User: The target is the TRAM domain of tRNA-2-methylthio-N(6)-dimethylallyladenosine synthase from Acinetobacter baumannii.

Its sequence: DAMLGKIERVLIEKVSDQDPNILVGTADNTRLVTFVGDASWVGRFAEIEITEIKTLNLVYGELLN

The starting design, a 94-residue minibinder: MSYEEQFEAFEKGPLGGLSPEEAKELRAKFREIKAIYQSIPPEDEDVRRRVFILGMTVKMNILIASDTHDYPRQAARINRVIERARRVVEEARQ

Structure prediction before any mutation:
Amino acid sequence: DAMLGKIERVLIEKVSDQDPNILVGTADNTRLVTFVGDASWVGRFAEIEITEIKTLNLVYGELLN
Amino acid sequence: MSYEEQFEAFEKGPLGGLSPEEAKELRAKFREIKAIYQSIPPEDEDVRRRVFILGMTVKMNILIASDTHDYPRQAARINRVIERARRVVEEARQ
Repeated sequence: DAMLGKIERVLIEKVSDQDPNILVGTADNTRLVTFVGDASWVGRFAEIEITEIKTLNLVYGELLN
Repeated sequence: MSYEEQFEAFEKGPLGGLSPEEAKELRAKFREIKAIYQSIPPEDEDVRRRVFILGMTVKMNILIASDTHDYPRQAARINRVIERARRVVEEARQ
């Protein structure tokens, strides 16, 4: 998957329903990106490194500083 | 749950999907970032929050390693997250 290891611009849309430490956002290619972060990021854009592909529609990421 | 309780819960909880040797090594890395967190004075709340986030990032990467059976890639990523935590603490003390 070409997305792995890339830095994506992600609109952070919500905190995960299942884990308050997990944020969910949407990358430019419409895939959902999940990563650890706090709720203050909701509504903001962030640069997220894609660390793993879970499904065609969902990837894991890591928030860059 | 408090930050401390969340570290304790994962440290002591089950971890499957990895070989015994891989699990032992990744749990040692989790203990390492827990120790970094514990080194932070309680009054440095922002530093503690930042290192807590990095600790939970290590947790997530351990779970990914278990799910994908890709120990080398996730172990390397975990090492980099731990080094970020060390730099956060180092910068806070300057």

What is the site like?

Expert: The binder rests mainly through helices 3 and 4 on the target's strands and loops. There the target offers nonpolar surface at Phe35, Val36 and Tyr60, polar Asn21 and Thr51, and acidic Asp38, Glu52 and Glu62. All structures and binding effects here are model predictions, so experiments might show otherwise.

User: Each step alters the baseline, the best binder so far. What does the replacement I64V do?

Expert: Ile64, in helix 3, lies against target Glu52 and Tyr60. Valine is expected to reduce affinity, so isoleucine stays. It keeps both neighbours but, being a carbon shorter, probably fills the space less well.

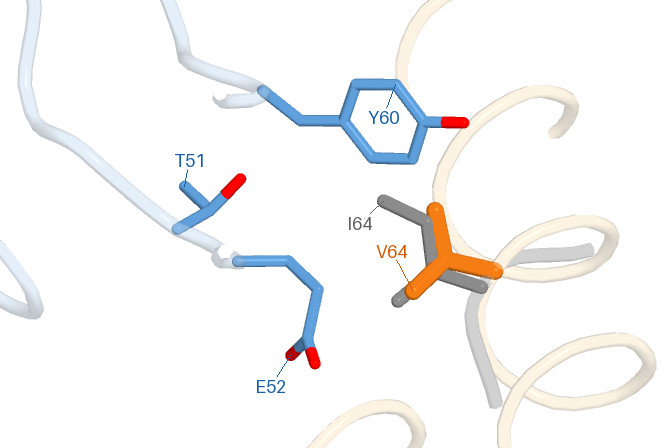
I64V near target Thr51, Glu52 and Tyr60, with the old side chain gray, the new one orange and target residues blue. Here and below, any dashes link polar atoms that lie close in one sampled model; the discussion ignores those that don't recur across predictions.

User: What about T57W?

Expert: Thr57 sits in helix 3 against target Glu62. Tryptophan is expected to reduce affinity sharply and is not kept. No reliable bound arrangement emerges, perhaps because the bulky ring cannot fit where the helix meets the target.

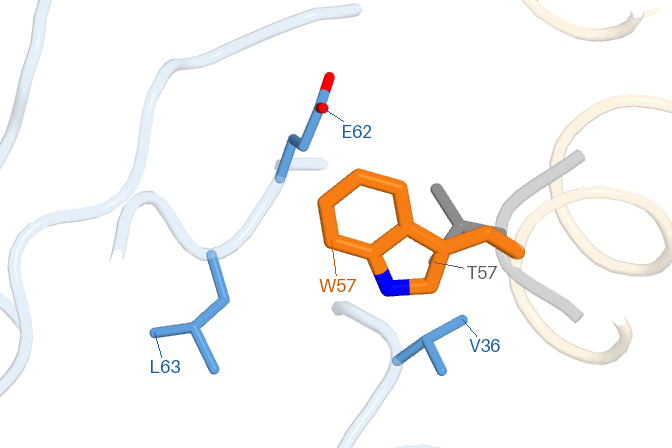
T57W with target Val36, Glu62 and Leu63.

User: And R73S with R77Q?

Expert: From helix 4, Arg73 forms a salt bridge with target Glu52, while Arg77 touches target Thr51 and hydrogen-bonds to its backbone. The pair is expected to reduce affinity greatly, leaving the baseline unchanged. The binder's placement becomes uncertain. Losing positive charge beside an acidic surface may be responsible, though neither replacement is tested alone.

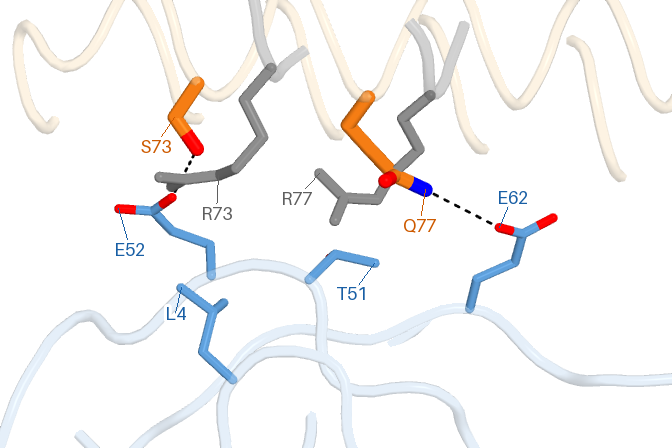
R73S and R77Q with target Leu4, Thr51, Glu52 and Glu62.

User: How does I53L fare?

Expert: Ile53, in helix 3, contacts target Val36 and Gly37. This replacement is expected to enhance affinity greatly and enters the baseline. Leucine still meets target Val36 and exchanges Gly37 for Asn21 and Asp38. Branching farther from the backbone may suit this surface better, and leucine generally favors helices.

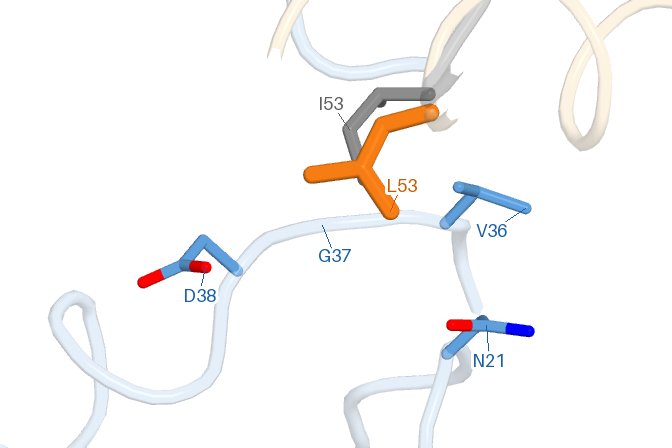
I53L among target Asn21, Val36, Gly37 and Asp38.

User: What happens with D46E, I78V, E83A and R87K?

Expert: Asp46 is in helix 3, the others are in helix 4, and none steadily touches the target. Together they are expected to reduce affinity, so all are dropped. The new residues make no lasting contact either, although binder Lys59 gains a salt bridge with target Asp19. The contacts do not explain the decline.

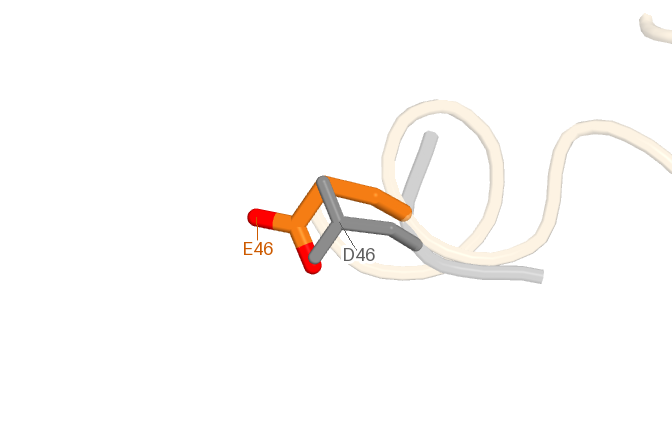
D46E, with no target residue close enough to draw.

User: What does D70S do?

Expert: Asp70, in a binder loop, puts its negative charge near target Glu52. Serine is expected to enhance affinity and is carried forward. It hydrogen-bonds to that glutamate, plausibly turning repulsion into attraction. Elsewhere, binder Lys59 pairs with target Asp19, and binder Met60 reaches target Thr34.

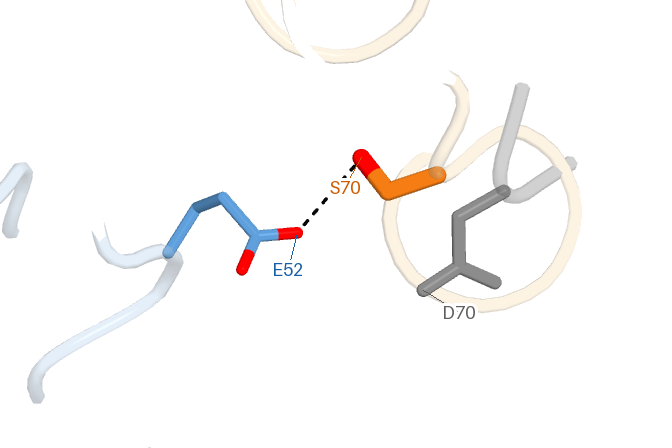
D70S beside target Glu52.

User: And N61R?

Expert: Asn61, in helix 3, only grazes target Thr51 and Glu62. Arginine is expected to reduce affinity strongly, so the baseline stands. It rests on target Thr51 and hydrogen-bonds both to it and to the backbone of target Gly61. Accommodating so long a side chain may cost more than those bonds return.

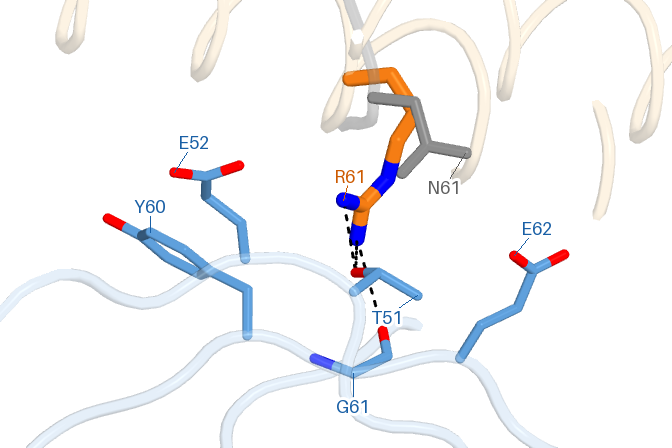
N61R with target Thr51, Glu52, Tyr60, Gly61 and Glu62.

User: How about Q6Y, M56Q, I64E and Q74K together?

Expert: Gln6, in helix 1, hydrogen-bonds to target Asn21, and Gln74, in helix 4, to the backbone of target Thr51. In helix 3, Met56 covers target Asn21 and Val36, while Ile64 meets target Glu52 and Tyr60. The set is expected to reduce affinity severely and is discarded. No dependable complex is predicted. Possible causes include making two nonpolar contact residues polar and placing an acid beside target Glu52.

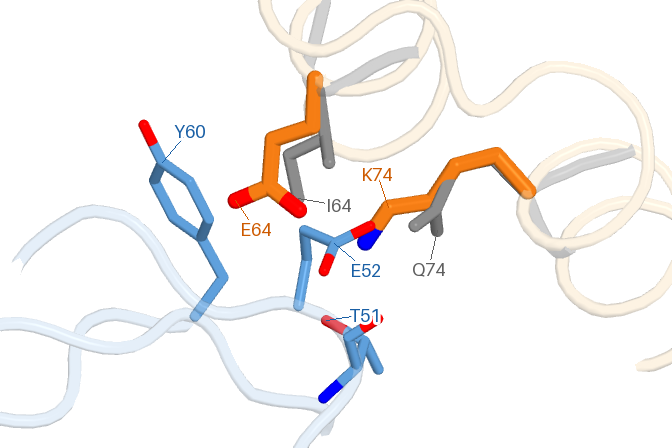
I64E and Q74K laid onto the earlier design's pose, with target Thr51, Glu52 and Tyr60.

User: What comes of M60L with V81N?

Expert: Met60, in helix 3, spans target Thr34, Phe35, Val36 and Tyr60, and Val81, in helix 4, just brushes target Glu62. This step is expected to enhance affinity and becomes the baseline. Leu60 retains only target Phe35 and Val36, while binder Asn81 and Asn61 both gain hydrogen bonds to target Glu62. Better polar partners for that acid may be the benefit, but the replacements' effects cannot be separated.

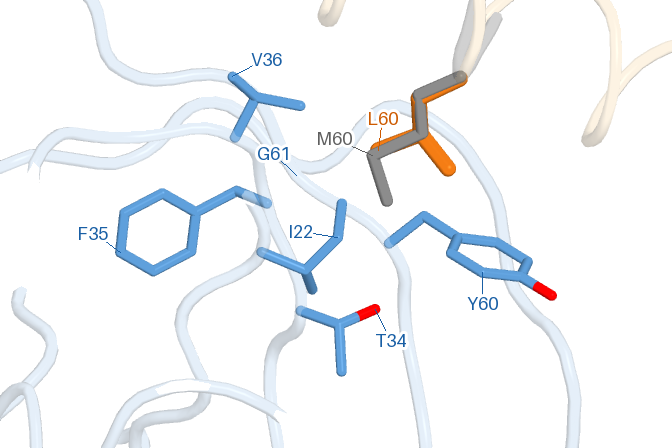
M60L with target Ile22, Thr34, Phe35, Val36, Tyr60 and Gly61.

User: What does N61R do on this baseline?

Expert: Asn61 now hydrogen-bonds to target Glu62. Replacing it is again expected to reduce affinity strongly, and asparagine stays. Arginine bridges to target Glu62 and touches and hydrogen-bonds to Thr51, while binder Gln74 gains a bond to target Glu52. However, binder Leu53 loses target Asp38, binder Thr57 loses target Glu62, and binder Thr68 loses its hydrogen bond to target Glu52. This suggests that arginine shifts the surrounding interface.

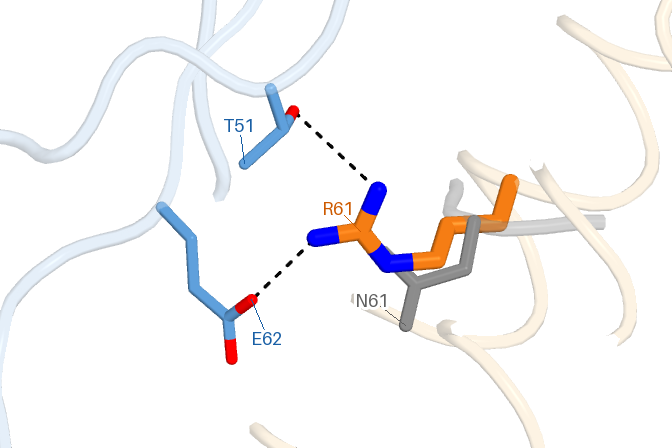
N61R with target Thr51 and Glu62.

User: And L53F, K59N, I64M and R77H?

Expert: Leu53 currently touches target Val36, Gly37 and Asp38, and Ile64 touches target Glu52 and Tyr60. Lys59 pairs with target Asp19, and Arg77 with target Glu49 while leaning on Thr51. The combination is expected to reduce affinity greatly and is left behind. Both salt bridges vanish and Met64 loses target Glu52, although Phe53 adds target Asn21 and His77 keeps target Thr51. The losses may outweigh the added contact, with no single culprit identifiable.

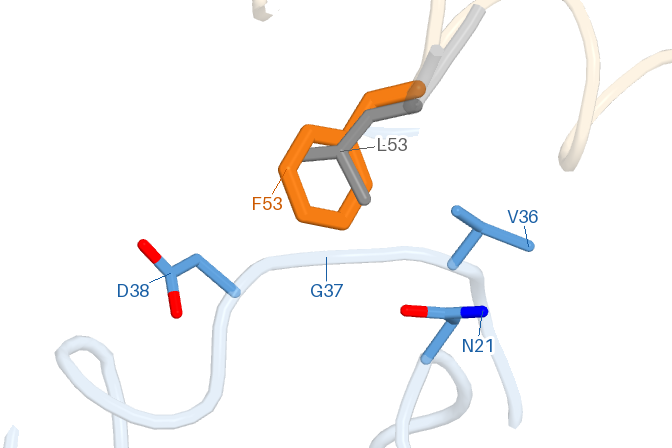
L53F among target Asn21, Val36, Gly37 and Asp38.

User: What about F52E, L53D, L60T and T68H?

Expert: In helix 3, Phe52 lies on target Asn21, Leu53 on target Val36, Gly37 and Asp38, and Leu60 on target Phe35 and Val36. Loop residue Thr68 touches and hydrogen-bonds to target Glu52. These replacements are expected to reduce affinity steeply, and none is kept. The binder finds no convincing position, possibly because it sheds nonpolar surface and brings acids near target Asp38.

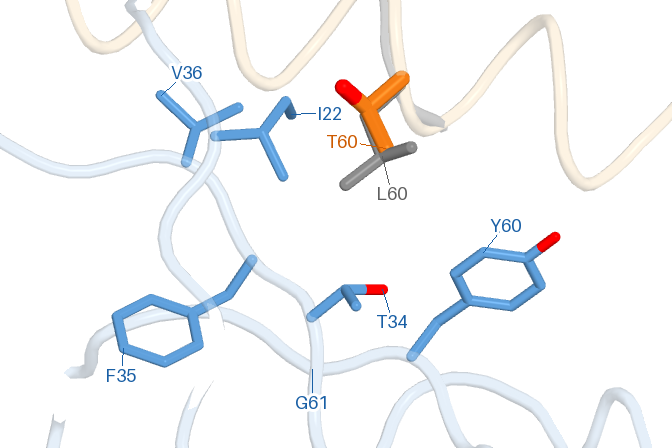
L60T laid onto the earlier design's pose, with target residues including Phe35, Val36 and Tyr60.

User: How do R49Q, S66T, A75L and R77H fare?

Expert: Arg49, in helix 3, forms a salt bridge with target Asp38, and Arg77 still meets target Glu49 and Thr51. Ser66 in helix 3 and Ala75 in helix 4 have no steady target partner. The step is expected to enhance affinity, so all four join the baseline. Gln49 scarcely reaches target Asp38, His77 keeps only target Thr51, and Thr66 and Leu75 make no lasting contact. Binder Gln74 gains a hydrogen bond to target Glu52 as binder Thr68 loses one, and binder Leu53 leaves target Gly37 and Asp38. The contacts offer no clear explanation, but both salt bridges appear dispensable here.

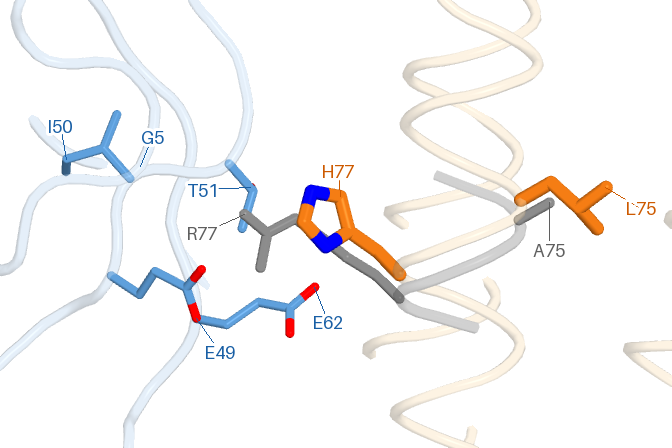
R77H and A75L with target Gly5, Glu49, Ile50, Thr51 and Glu62.

User: What about N61R paired with P72K?

Expert: Asn61 retains its bond to target Glu62, while Pro72, in helix 4, has no steady target contact. The pair is expected to reduce affinity strongly and is set aside. Arg61 presses on target Thr51 and Glu62, with a hydrogen bond and a salt bridge respectively, and Lys72 finds no target partner. Earlier steps make arginine the likelier cause.

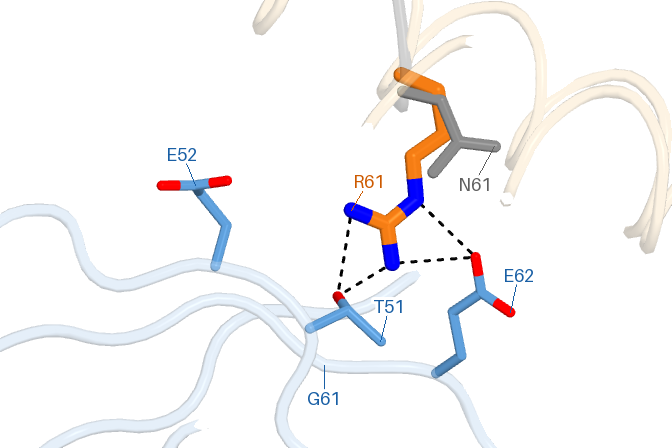
N61R with target Thr51, Glu52, Gly61 and Glu62.

User: And H77K with R80K?

Expert: His77 rests on target Thr51, and Arg80, also in helix 4, bridges target Glu49 and Glu62. The two lysines are expected to reduce affinity greatly, so the baseline holds. Lys77 keeps target Thr51 and pairs with Glu49, but Lys80 has no steady contact. Arginine's broad charged group may span two acids as lysine cannot, though this step does not isolate that effect.

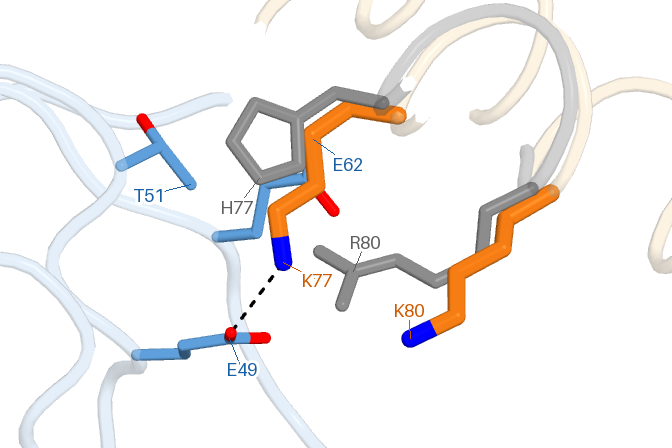
H77K and R80K with target Glu49, Thr51 and Glu62.

User: What does L15I do?

Expert: Leu15 lies in a binder loop without steady target contact. Affinity is expected to remain about the same, and leucine stays. Isoleucine does not engage the target either, which probably explains the indifference.

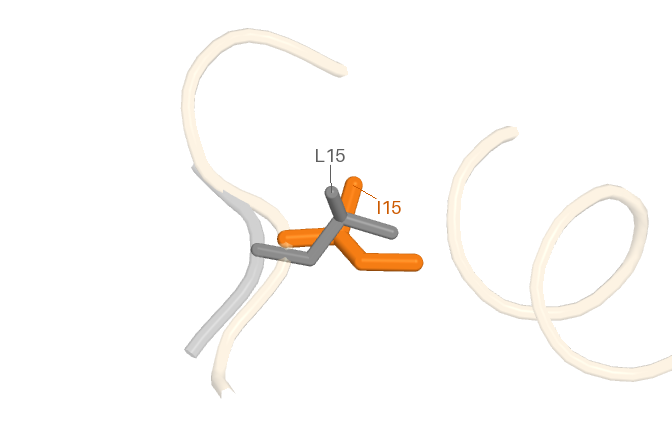
L15I, with no target residue near enough to show.

User: How about P14E, S39T, Q49R and H77R?

Expert: Pro14, in a loop, and Ser39, in helix 2, lack steady target contacts. Gln49 skims target Asp38, and His77 touches target Thr51. This set is expected to reduce affinity sharply and is not adopted. The arginines restore salt bridges to target Asp38 and Glu49, with Arg77 also lying against target Glu49 and Thr51, while Glu14 and Thr39 remain unengaged. Binder Tyr3 gains contacts with target Gln18 and Ile22, but binder Gln6 and Lys59 lose their bonds to target Asn21 and Asp19. A shift at that edge may offset the restored bridges.

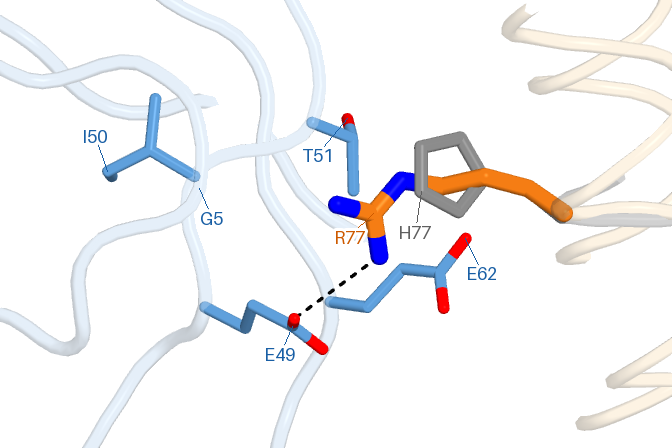
H77R with target Gly5, Glu49, Ile50, Thr51 and Glu62.

User: Which design is best overall?

Expert: The one carrying R49Q, I53L, M60L, S66T, D70S, A75L, R77H and V81N. Together these are expected to enhance affinity greatly over the start, and the interface is predicted with confidence.

Its sequence: MSYEEQFEAFEKGPLGGLSPEEAKELRAKFREIKAIYQSIPPEDEDVRQRVFLLGMTVKLNILIATDTHSYPRQLAHINRNIERARRVVEEARQ

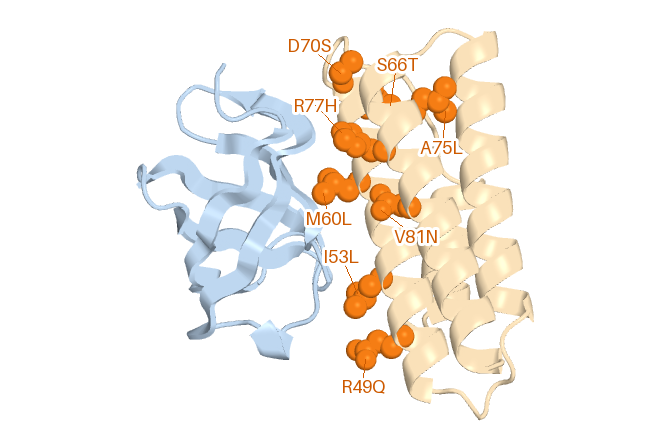
The whole final complex, with the target pale blue, the binder pale orange and side chains that differ from the start as orange spheres.

User: What does this target want from a binder?

Expert: The predictions favor a nonpolar face on helix 3, with binder Leu53, Met56 and Leu60 on target Val36, binder Phe52 on target Asn21, and binder Ile64 on target Tyr60. Shape appears to matter, since leucine beats isoleucine at 53 and isoleucine beats valine at 64.

Around that face, they favor hydrogen-bond donors and well-placed positive charges. Target Glu52 takes binder Ser70, Arg73 and Gln74, and target Glu62 takes binder Asn61, Asn81, Arg84 and Arg80, which also reaches target Glu49. Binder Gln6, Lys59, Asp67 and His77 meet target Asn21, Asp19, Lys54 and Thr51, respectively. Most of these binder positions are not tested alone.

The predictions disfavor tryptophan at binder position 57, arginine at 61, an acid beside target Glu52 and, judging from combined replacements, polar residues on the nonpolar face. An extra salt bridge does not by itself promise higher predicted affinity, so favor side chains that fit the available space and preserve their neighbours' contacts.